The target is a response regulatory domain-containing protein from an unclassified Devosia.

Target sequence: MTTLAGKHILVLEDEYLLAMEVVDALEELGAVVVGPAHRIDVALGLLDGSRMDAALLDVNIGGLPSTPVAKRLQDLGIPIVYATGYGVQADVAPGSAIIDKPYTLEQMSAALFTAINGR

Starting minibinder: SRKKIETIIALLKKLPIIFKELEEAIDHYENEDRSEASLEKVERVIRKIQRAIDMIEELLEMLQ

The predicted pose of the binder on its target:
């Protein structure tokens, strides 16, 4: 099912090879990927110029919390799916979806679909 | 740093695999099925190549 078709999805992930796999999978499902961004400052810049339906955010980017990006997304009303590392508890926005790394591409796509359609 | 260099090497090692994927997608489009779906596949593989190059360039800038 291509229920992400035409959806603009920000990907913030500091692991380059994982980000590449994620983007490839999302594009195969018909999504328009914004980024991917590997740094917080790059992600913030993309939010100024792009339409956005949802975001997939790693909780931690290069040792820094992704909180500044998450706050901008919340202010814009854009739903967030957080990816968390093994054994990491994260302060995430209330009501946000959380998936644990390592995740399957099916878990990722299902979480994004739910976030977009669940308000 | 060592981790950035290792990531660049990993991305470079992926490029020949993606180029082979591109050859196969083009061959399929030209010789088997001239549909919009087949052309879209070619375009997606081209984007994979561009993304890998962009990632390598970004990592190289961070080493300077």
């Amino acid at each position: 099912m291509t229920t992400l078709a035409g959806k603009h999805i920000l990907v913030l992930e500091d692991e380059y090879l994982l980000a590449m796999e994620v983007v490839d999978a999302l594009e195969e499902l018909g999504a328009v990927v914004v980024g991917p961004a590997h740094r917080i400052d790059v992600a913030l810049g993309l939010l100024d110029g792009s339409r956005m339906d949802a975001a997939l955010l790693d909780v931690n980017i290069g040792g820094l919390p992704s909180t500044p990006v998450a706050k901008r997304l919340q202010d814009l009303g854009i739903p967030i799916v957080y990816a968390t590392g093994y054994g990491v508890q994260a302060d995430v926005a209330p009501g946000s979806a959380i998936i644990d790394k390592p995740y399957t591409l099916e878990q990722m796509s299902a979480a994004l679909f739910t976030a977009i359609n669940g308000r | 740093s060592r981790k950035k260099i290792e990531t660049i090497i990993a991305l470079l090692k992926k490029l020949p695999i993606i180029f082979k994927e591109l050859e196969e997608a083009i061959d399929h489009y030209e010789n088997e099925d001239r549909s919009e779906a087949s052309l879209e596949k070619v375009e997606r593989v081209i984007r994979k190549i561009q993304r890998a190059i962009d990632m390598i360039e970004e990592l190289l800038e961070m080493l300077q």

All structures and outcomes here are computed, and none has been confirmed by experiment.

Q: What are the binder changes R44→F, R47→Y and E58→G predicted to do to binding?

A: They reduce it sharply relative to the parent, meaning the best design so far, here the starting one. In the parent's second helix, R44 rests against target E27, R47 forms a salt bridge with it, and E58 hydrogen-bonds to target Y16. The replacements give up that chemistry, and the variant has no reliable placement on the target.

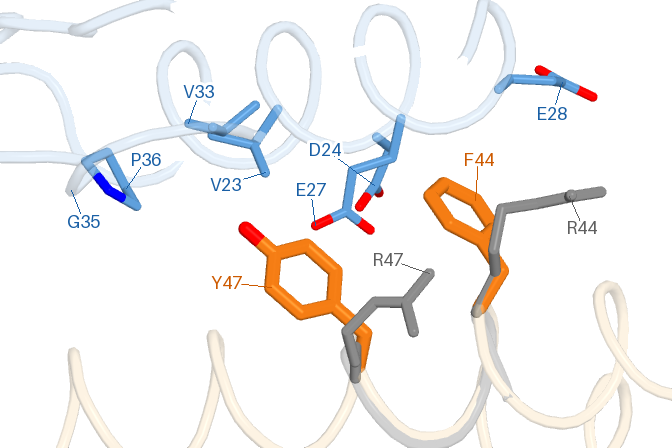
R47→Y and R44→F laid onto the parent's pose near target D24, E27 and E28, with old side chains gray, new ones orange and target residues blue. The close-ups each come from a single predicted structure, whose polar contacts are dashed; the text counts only contacts that most of the models share.

Q: How does the L11→Y, K14→Y variant stack up against the parent on predicted binding?

A: Far behind it. Both positions lie on the binder's first helix and pack against target L17. With tyrosines there, no dependable complex emerges. Two rigid rings may be too bulky where flexible side chains fitted before.

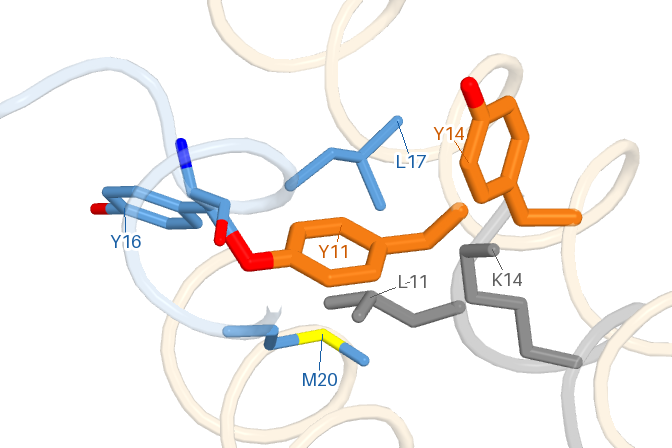
L11→Y and K14→Y beside target Y16, L17 and M20.

Q: Is R47→Y with E58→W expected to improve binding?

A: No, it is a large regression. The pair again sacrifices the salt bridge to target E27 and the carboxylate that bonds to target Y16. The variant's position is too uncertain to show whether the rings offer anything in return.

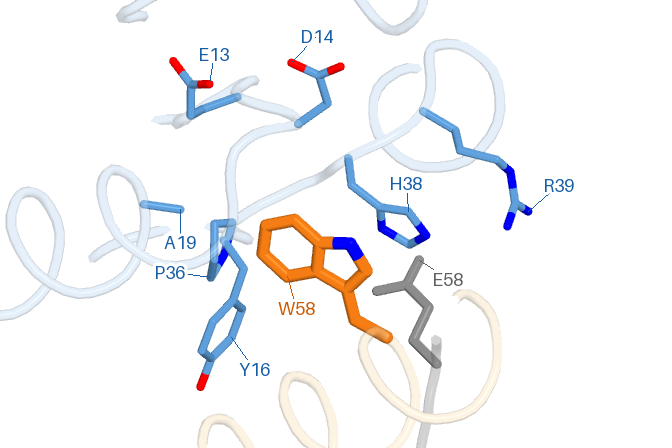
E58→W near target Y16, H38 and R39.

Q: What is the modelled consequence of R47→A, R51→Q and E58→L?

A: Much weaker binding, with no settled pose. The parent's R51 lies against target V23 and forms salt bridges with target D24 and E27. Losing both arginines removes much of the charge pairing with this acidic patch, and leucine cannot hydrogen-bond to target Y16. Any of these losses could be responsible.

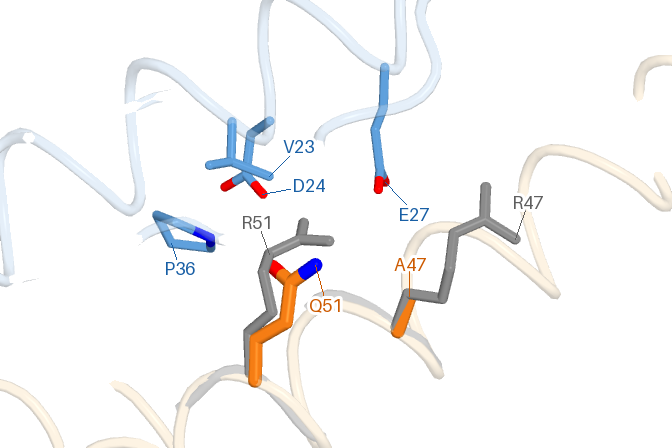
R51→Q and R47→A laid onto the parent's pose, facing target V23, D24 and E27.

Q: Where do the predictions put R44→K, R51→L and A52→Y relative to the parent?

A: Behind it. The binder's K44 makes no lasting contact where arginine touched target E27. Its L51 trades the salt bridges and the target V23 contact for packing on target M20 and P36, while Y52 meets target M20 as alanine did. Binder M55 reaches target H38, but binder K48 stops packing on target D24. The new packing apparently fails to cover the losses.

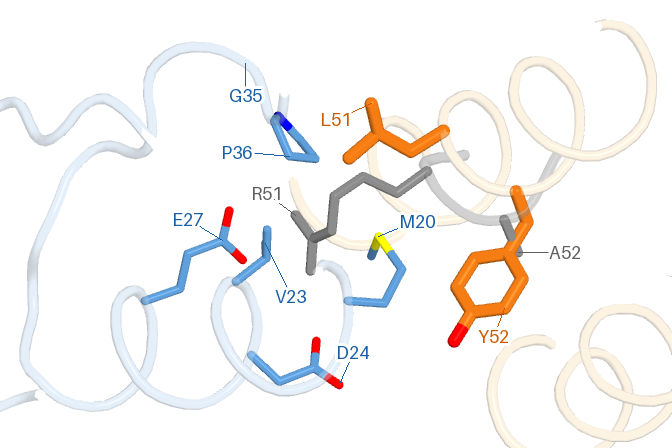
R51→L and A52→Y near target M20, V23, D24 and P36.

Q: Do I18→M and M62→Q improve predicted binding?

A: No, it is neither better nor worse, and the parent stays. Binder position 18 goes from grazing target M20 to packing against it, and Q62 turns a marginal contact with target Y16 into a hydrogen bond. Binder L11 also reaches target M20. These gains may be cancelled as binder T7 leaves target Y16 and binder A52 leaves target M20.

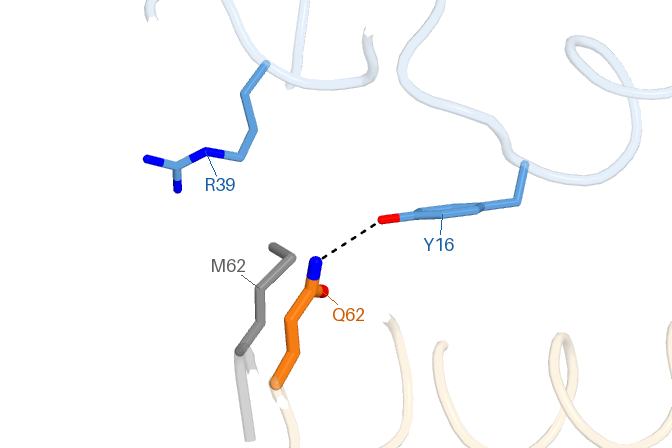
M62→Q beside target Y16 and R39.

Q: What does E58→D do to computed binding?

A: It enhances it, and this variant becomes the parent. Aspartate keeps both the hydrogen bond and the packing with target Y16, on a side chain one carbon shorter. Binder M62 now packs on that tyrosine too, while binder T7 loses touch with it. The shorter, less flexible acid may let the second helix sit more snugly there.

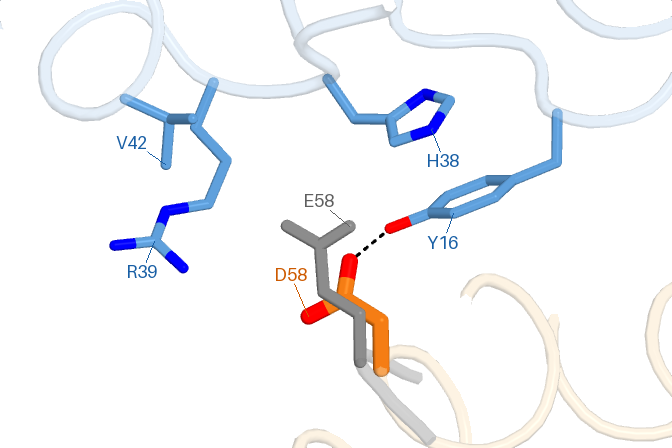
E58→D near target Y16, H38 and R39.

Q: How does A10→Y with M55→Y compare with the new parent in predicted binding?

A: It falls far behind. The binder's Y10 still packs on target L17, which binder T7 now touches as well. Its Y55 keeps methionine's contacts with target Y16 and M20 and adds target H38. The only contact lost is between binder M62 and target Y16, which hardly explains so large a drop.

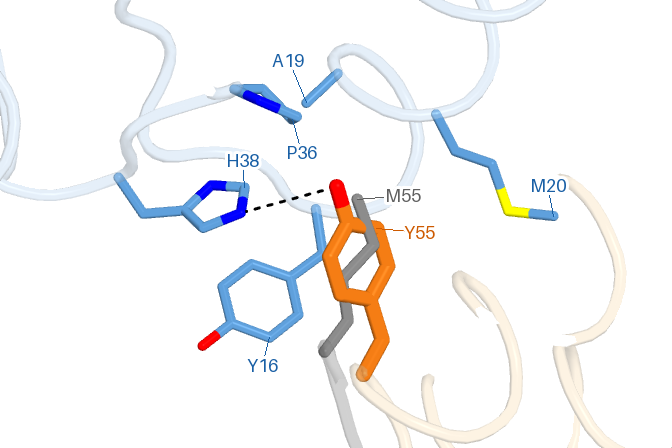
M55→Y among target Y16, A19, M20 and H38.

Q: Does the A10→F, K48→L variant represent a predicted improvement?

A: No, a steep regression, and its placement is unreliable. A ring again replaces the small binder alanine against target L17, while leucine puts an uncharged, greasy side chain where lysine met target D24. Crowding at the first site and lost charge complementarity at the second are both plausible.

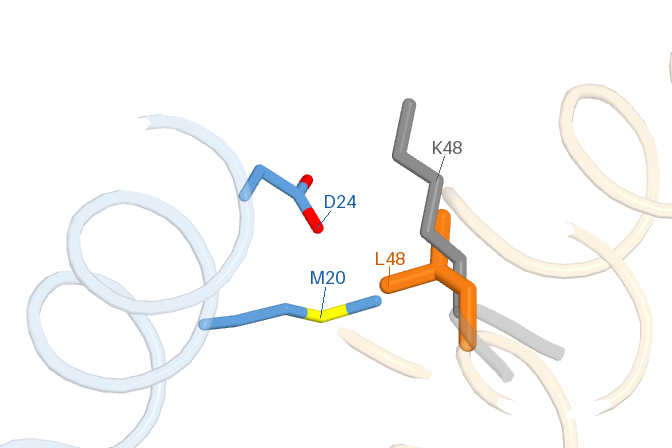
K48→L next to target M20 and D24.

Q: What effect is K14→N expected to have on binding?

A: It reduces it. The parent's K14 packs against target L17, whereas asparagine holds no consistent contact with the target. Lysine has a long hydrocarbon stem beneath its charge, and a short polar side chain probably cannot stand in for it against a leucine.

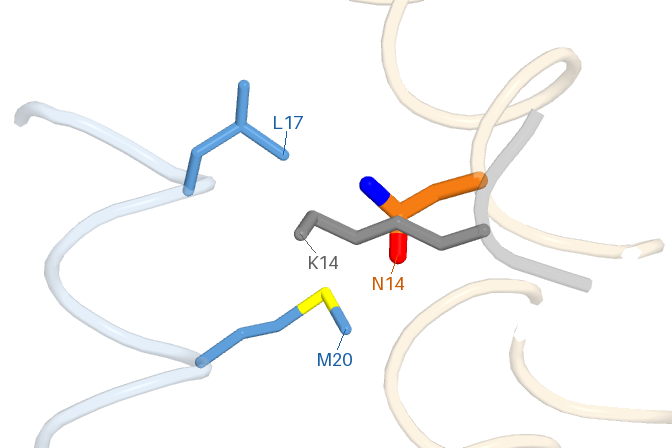
K14→N near target L17 and M20.

Q: How does R51→I with M62→Q stack up on modelled binding?

A: Ahead of the parent, so both changes carry forward. The binder's I51 keeps arginine's packing on target V23 and P36, a nonpolar pair well suited to isoleucine, and gives up the salt bridges to target D24 and E27. Binder Q62 hydrogen-bonds to target Y16, where methionine only packed.

The effects spread. On the first helix, T7 gains target L17, and L11 and K14 gain target M20. On the second, R44 leaves target E28, R47 loses its bridge to target E27, and A52 slips off target M20. The salt bridges appear dispensable in this setting, though neither change can take the credit alone.

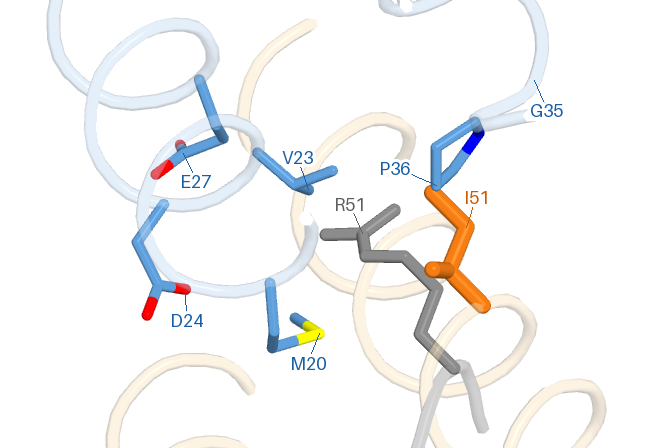
R51→I beside target V23, D24, E27 and P36.

Q: Are K13→L, I46→T and R47→N predicted to improve binding?

A: No, they set it back heavily, leaving no trustworthy pose. In the parent, K13 and I46 make no regular target contact, and R47 only brushes target V32 and V33. Those contacts explain little. Threonine might weaken the binder's own helical packing, or arginine's reach might matter.

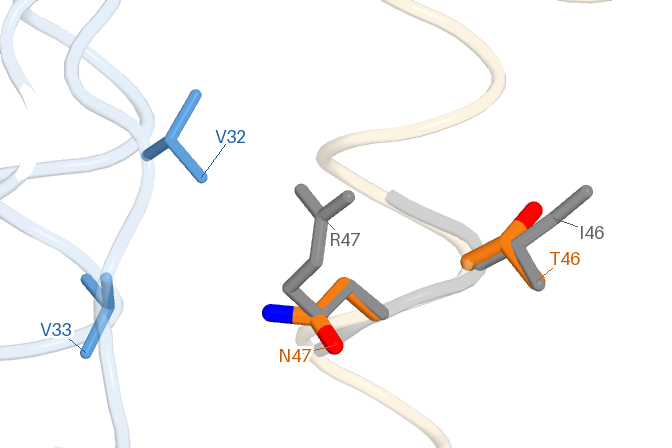
R47→N and I46→T laid onto the parent's pose near target V32 and V33.

Q: What is the computed result of E6→M, K13→L and E24→D in the binder?

A: Enhanced binding, and all three pass into the parent. They lie on the first helix, and none holds a contact with the target before or after, so the contacts do not explain the gain. Methionine and leucine both favor helices, and an indirect effect on the binder's shape is possible. K13→L, at least, is tolerable in this company.

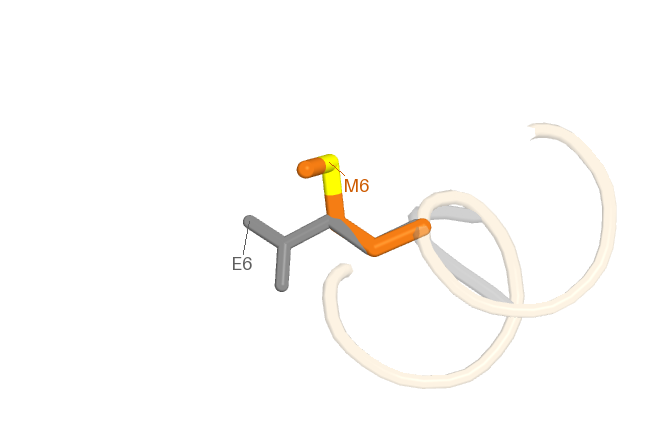
E6→M, with no target residue close enough to be drawn.

Q: Where does the K3→N, R44→K, A52→R variant land on predicted binding?

A: Far behind the parent, without a well-defined complex. The parent's K3 only skims target E15, but its R44 hydrogen-bonds to the backbone of target E27 and packs on target G30. Its A52 is back against target M20. Lysine may not reproduce arginine's backbone bond, and a long charged residue at 52 may crowd the methionine.

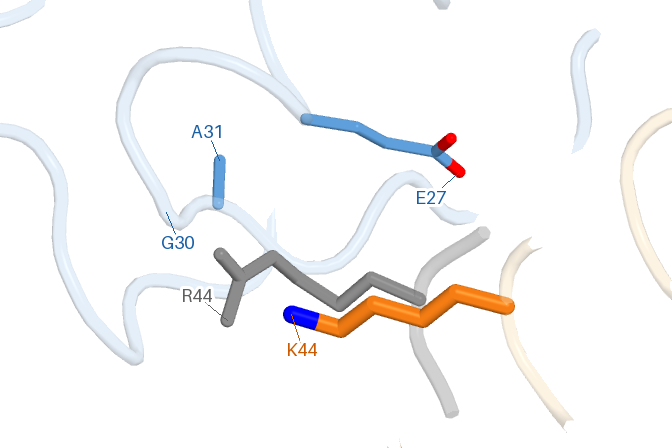
R44→K near target E27, G30 and A31.

Q: Do A10→L, L11→W and D58→I make for better modelled binding?

A: No, much worse, and the pose becomes uncertain. The binder's A10 and L11 sit against target L17, with L11 also on target M20, and both grow larger. Meanwhile, isoleucine cannot make D58's hydrogen bond to target Y16. The outcome echoes earlier variants that added bulk at 10 or 11 or removed the acid at 58.

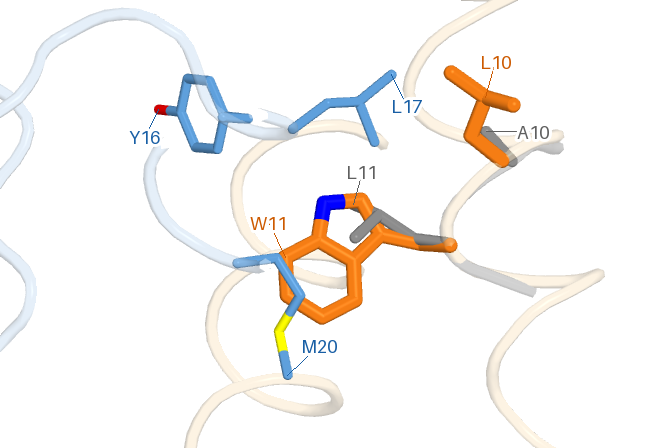
L11→W and A10→L laid onto the parent's pose beside target Y16, L17 and M20.

Q: What does A52→T mean for predicted binding?

A: A large reduction, with no convincing placement left. The binder's alanine packs directly on target M20. Threonine is only modestly bigger, but it is branched, polar and less comfortable in a helix. This lone change suggests a very tight fit, consistent with the poorer variants that carried tyrosine or arginine here.

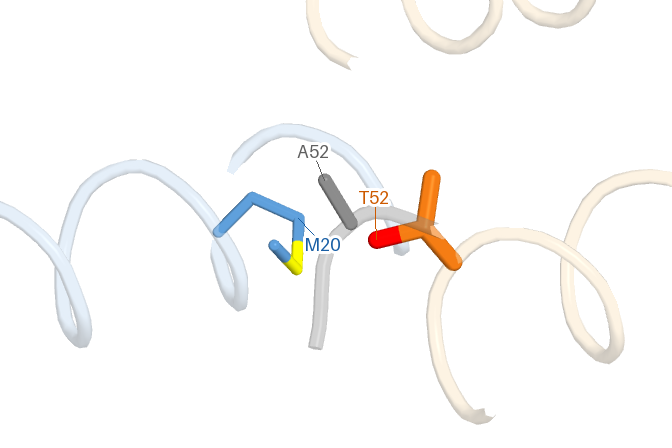
A52→T beside target M20.

Q: How does T7→K fare against the parent in computed binding?

A: It trails by a wide margin. The parent's T7 packs on target L17, and with lysine the binder finds no reliable position. This spot seems to suit a compact, uncharged side chain better than a long, charged one.

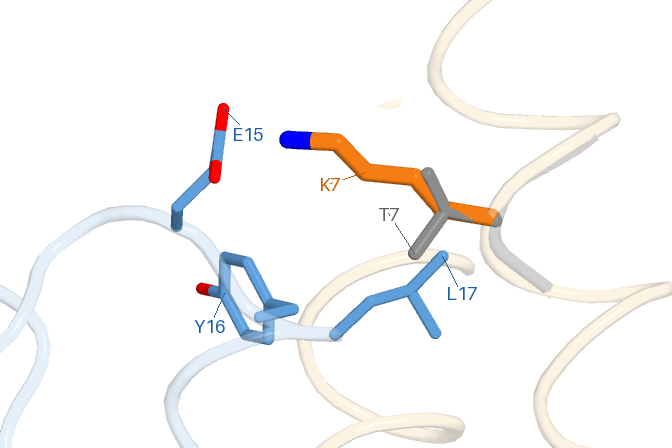
T7→K laid onto the parent's pose near target E15, Y16 and L17.

Q: Is E21→D with I51→L a predicted improvement?

A: No, a major regression. Shortening binder E21 removes a close approach to the like-charged target E28, and L51 keeps target V23 and P36 while adding target M20. Both look harmless locally. However, binder R44 loses its hold on the target E27 backbone and G30, and binder K48 comes off target V23. Leucine's different branching may shift the second helix, although the change at 21 could also contribute.

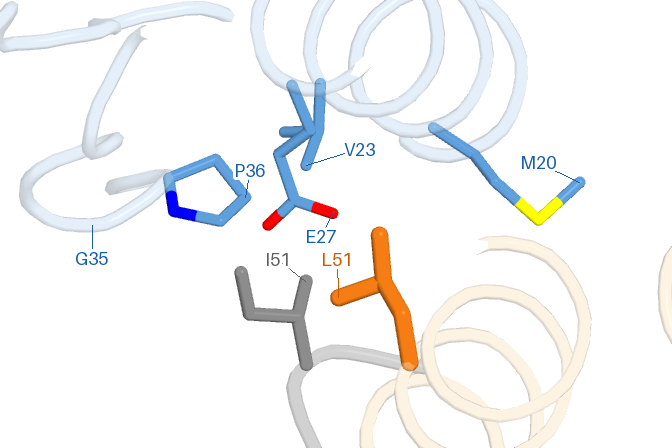
I51→L among target M20, V23 and P36.

The best design overall carries E6→M, K13→L, E24→D, R51→I, E58→D and M62→Q. It is predicted to bind far better than the start, with a confidently modelled interface.

Final sequence: SRKKIMTIIALLLKLPIIFKELEDAIDHYENEDRSEASLEKVERVIRKIQIAIDMIEDLLEQLQ

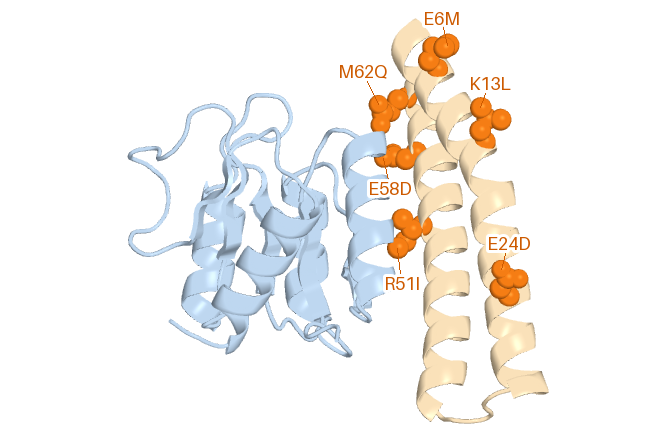
The final complex, with the target pale blue, the binder pale orange and side chains that differ from the start as orange spheres.

The predictions favor a binder that fits closely around the target's Y16, L17, M20 and V23. On the binder's first helix, that means compact T7 and A10 against target L17, L11 spanning target L17 and M20, and the long stem of K14 on target M20. On the second, it means a small A52 on target M20, branched I51 on target V23 and P36, and flexible M55 across target Y16, A19, M20 and H38. Target Y16 is best served by packing from binder L59 and hydrogen bonds from binder D58 and Q62.

The favored design also keeps three long, basic side chains. K48 forms a salt bridge with target D24, R44 bonds to the backbone of target E27, and R47 bonds to the backbone of target V33 and G35.

Single changes argue against lysine at binder position 7, asparagine at 14 and threonine at 52. Combined changes argue, less directly, against extra bulk at 10, 11 and 55, leucine at 51, removing the acid at 58, and replacing the basic residues at 44, 47 and 48. Every variant that introduces an aromatic ring is predicted to bind worse, so a close fit appears to matter more here than side-chain size.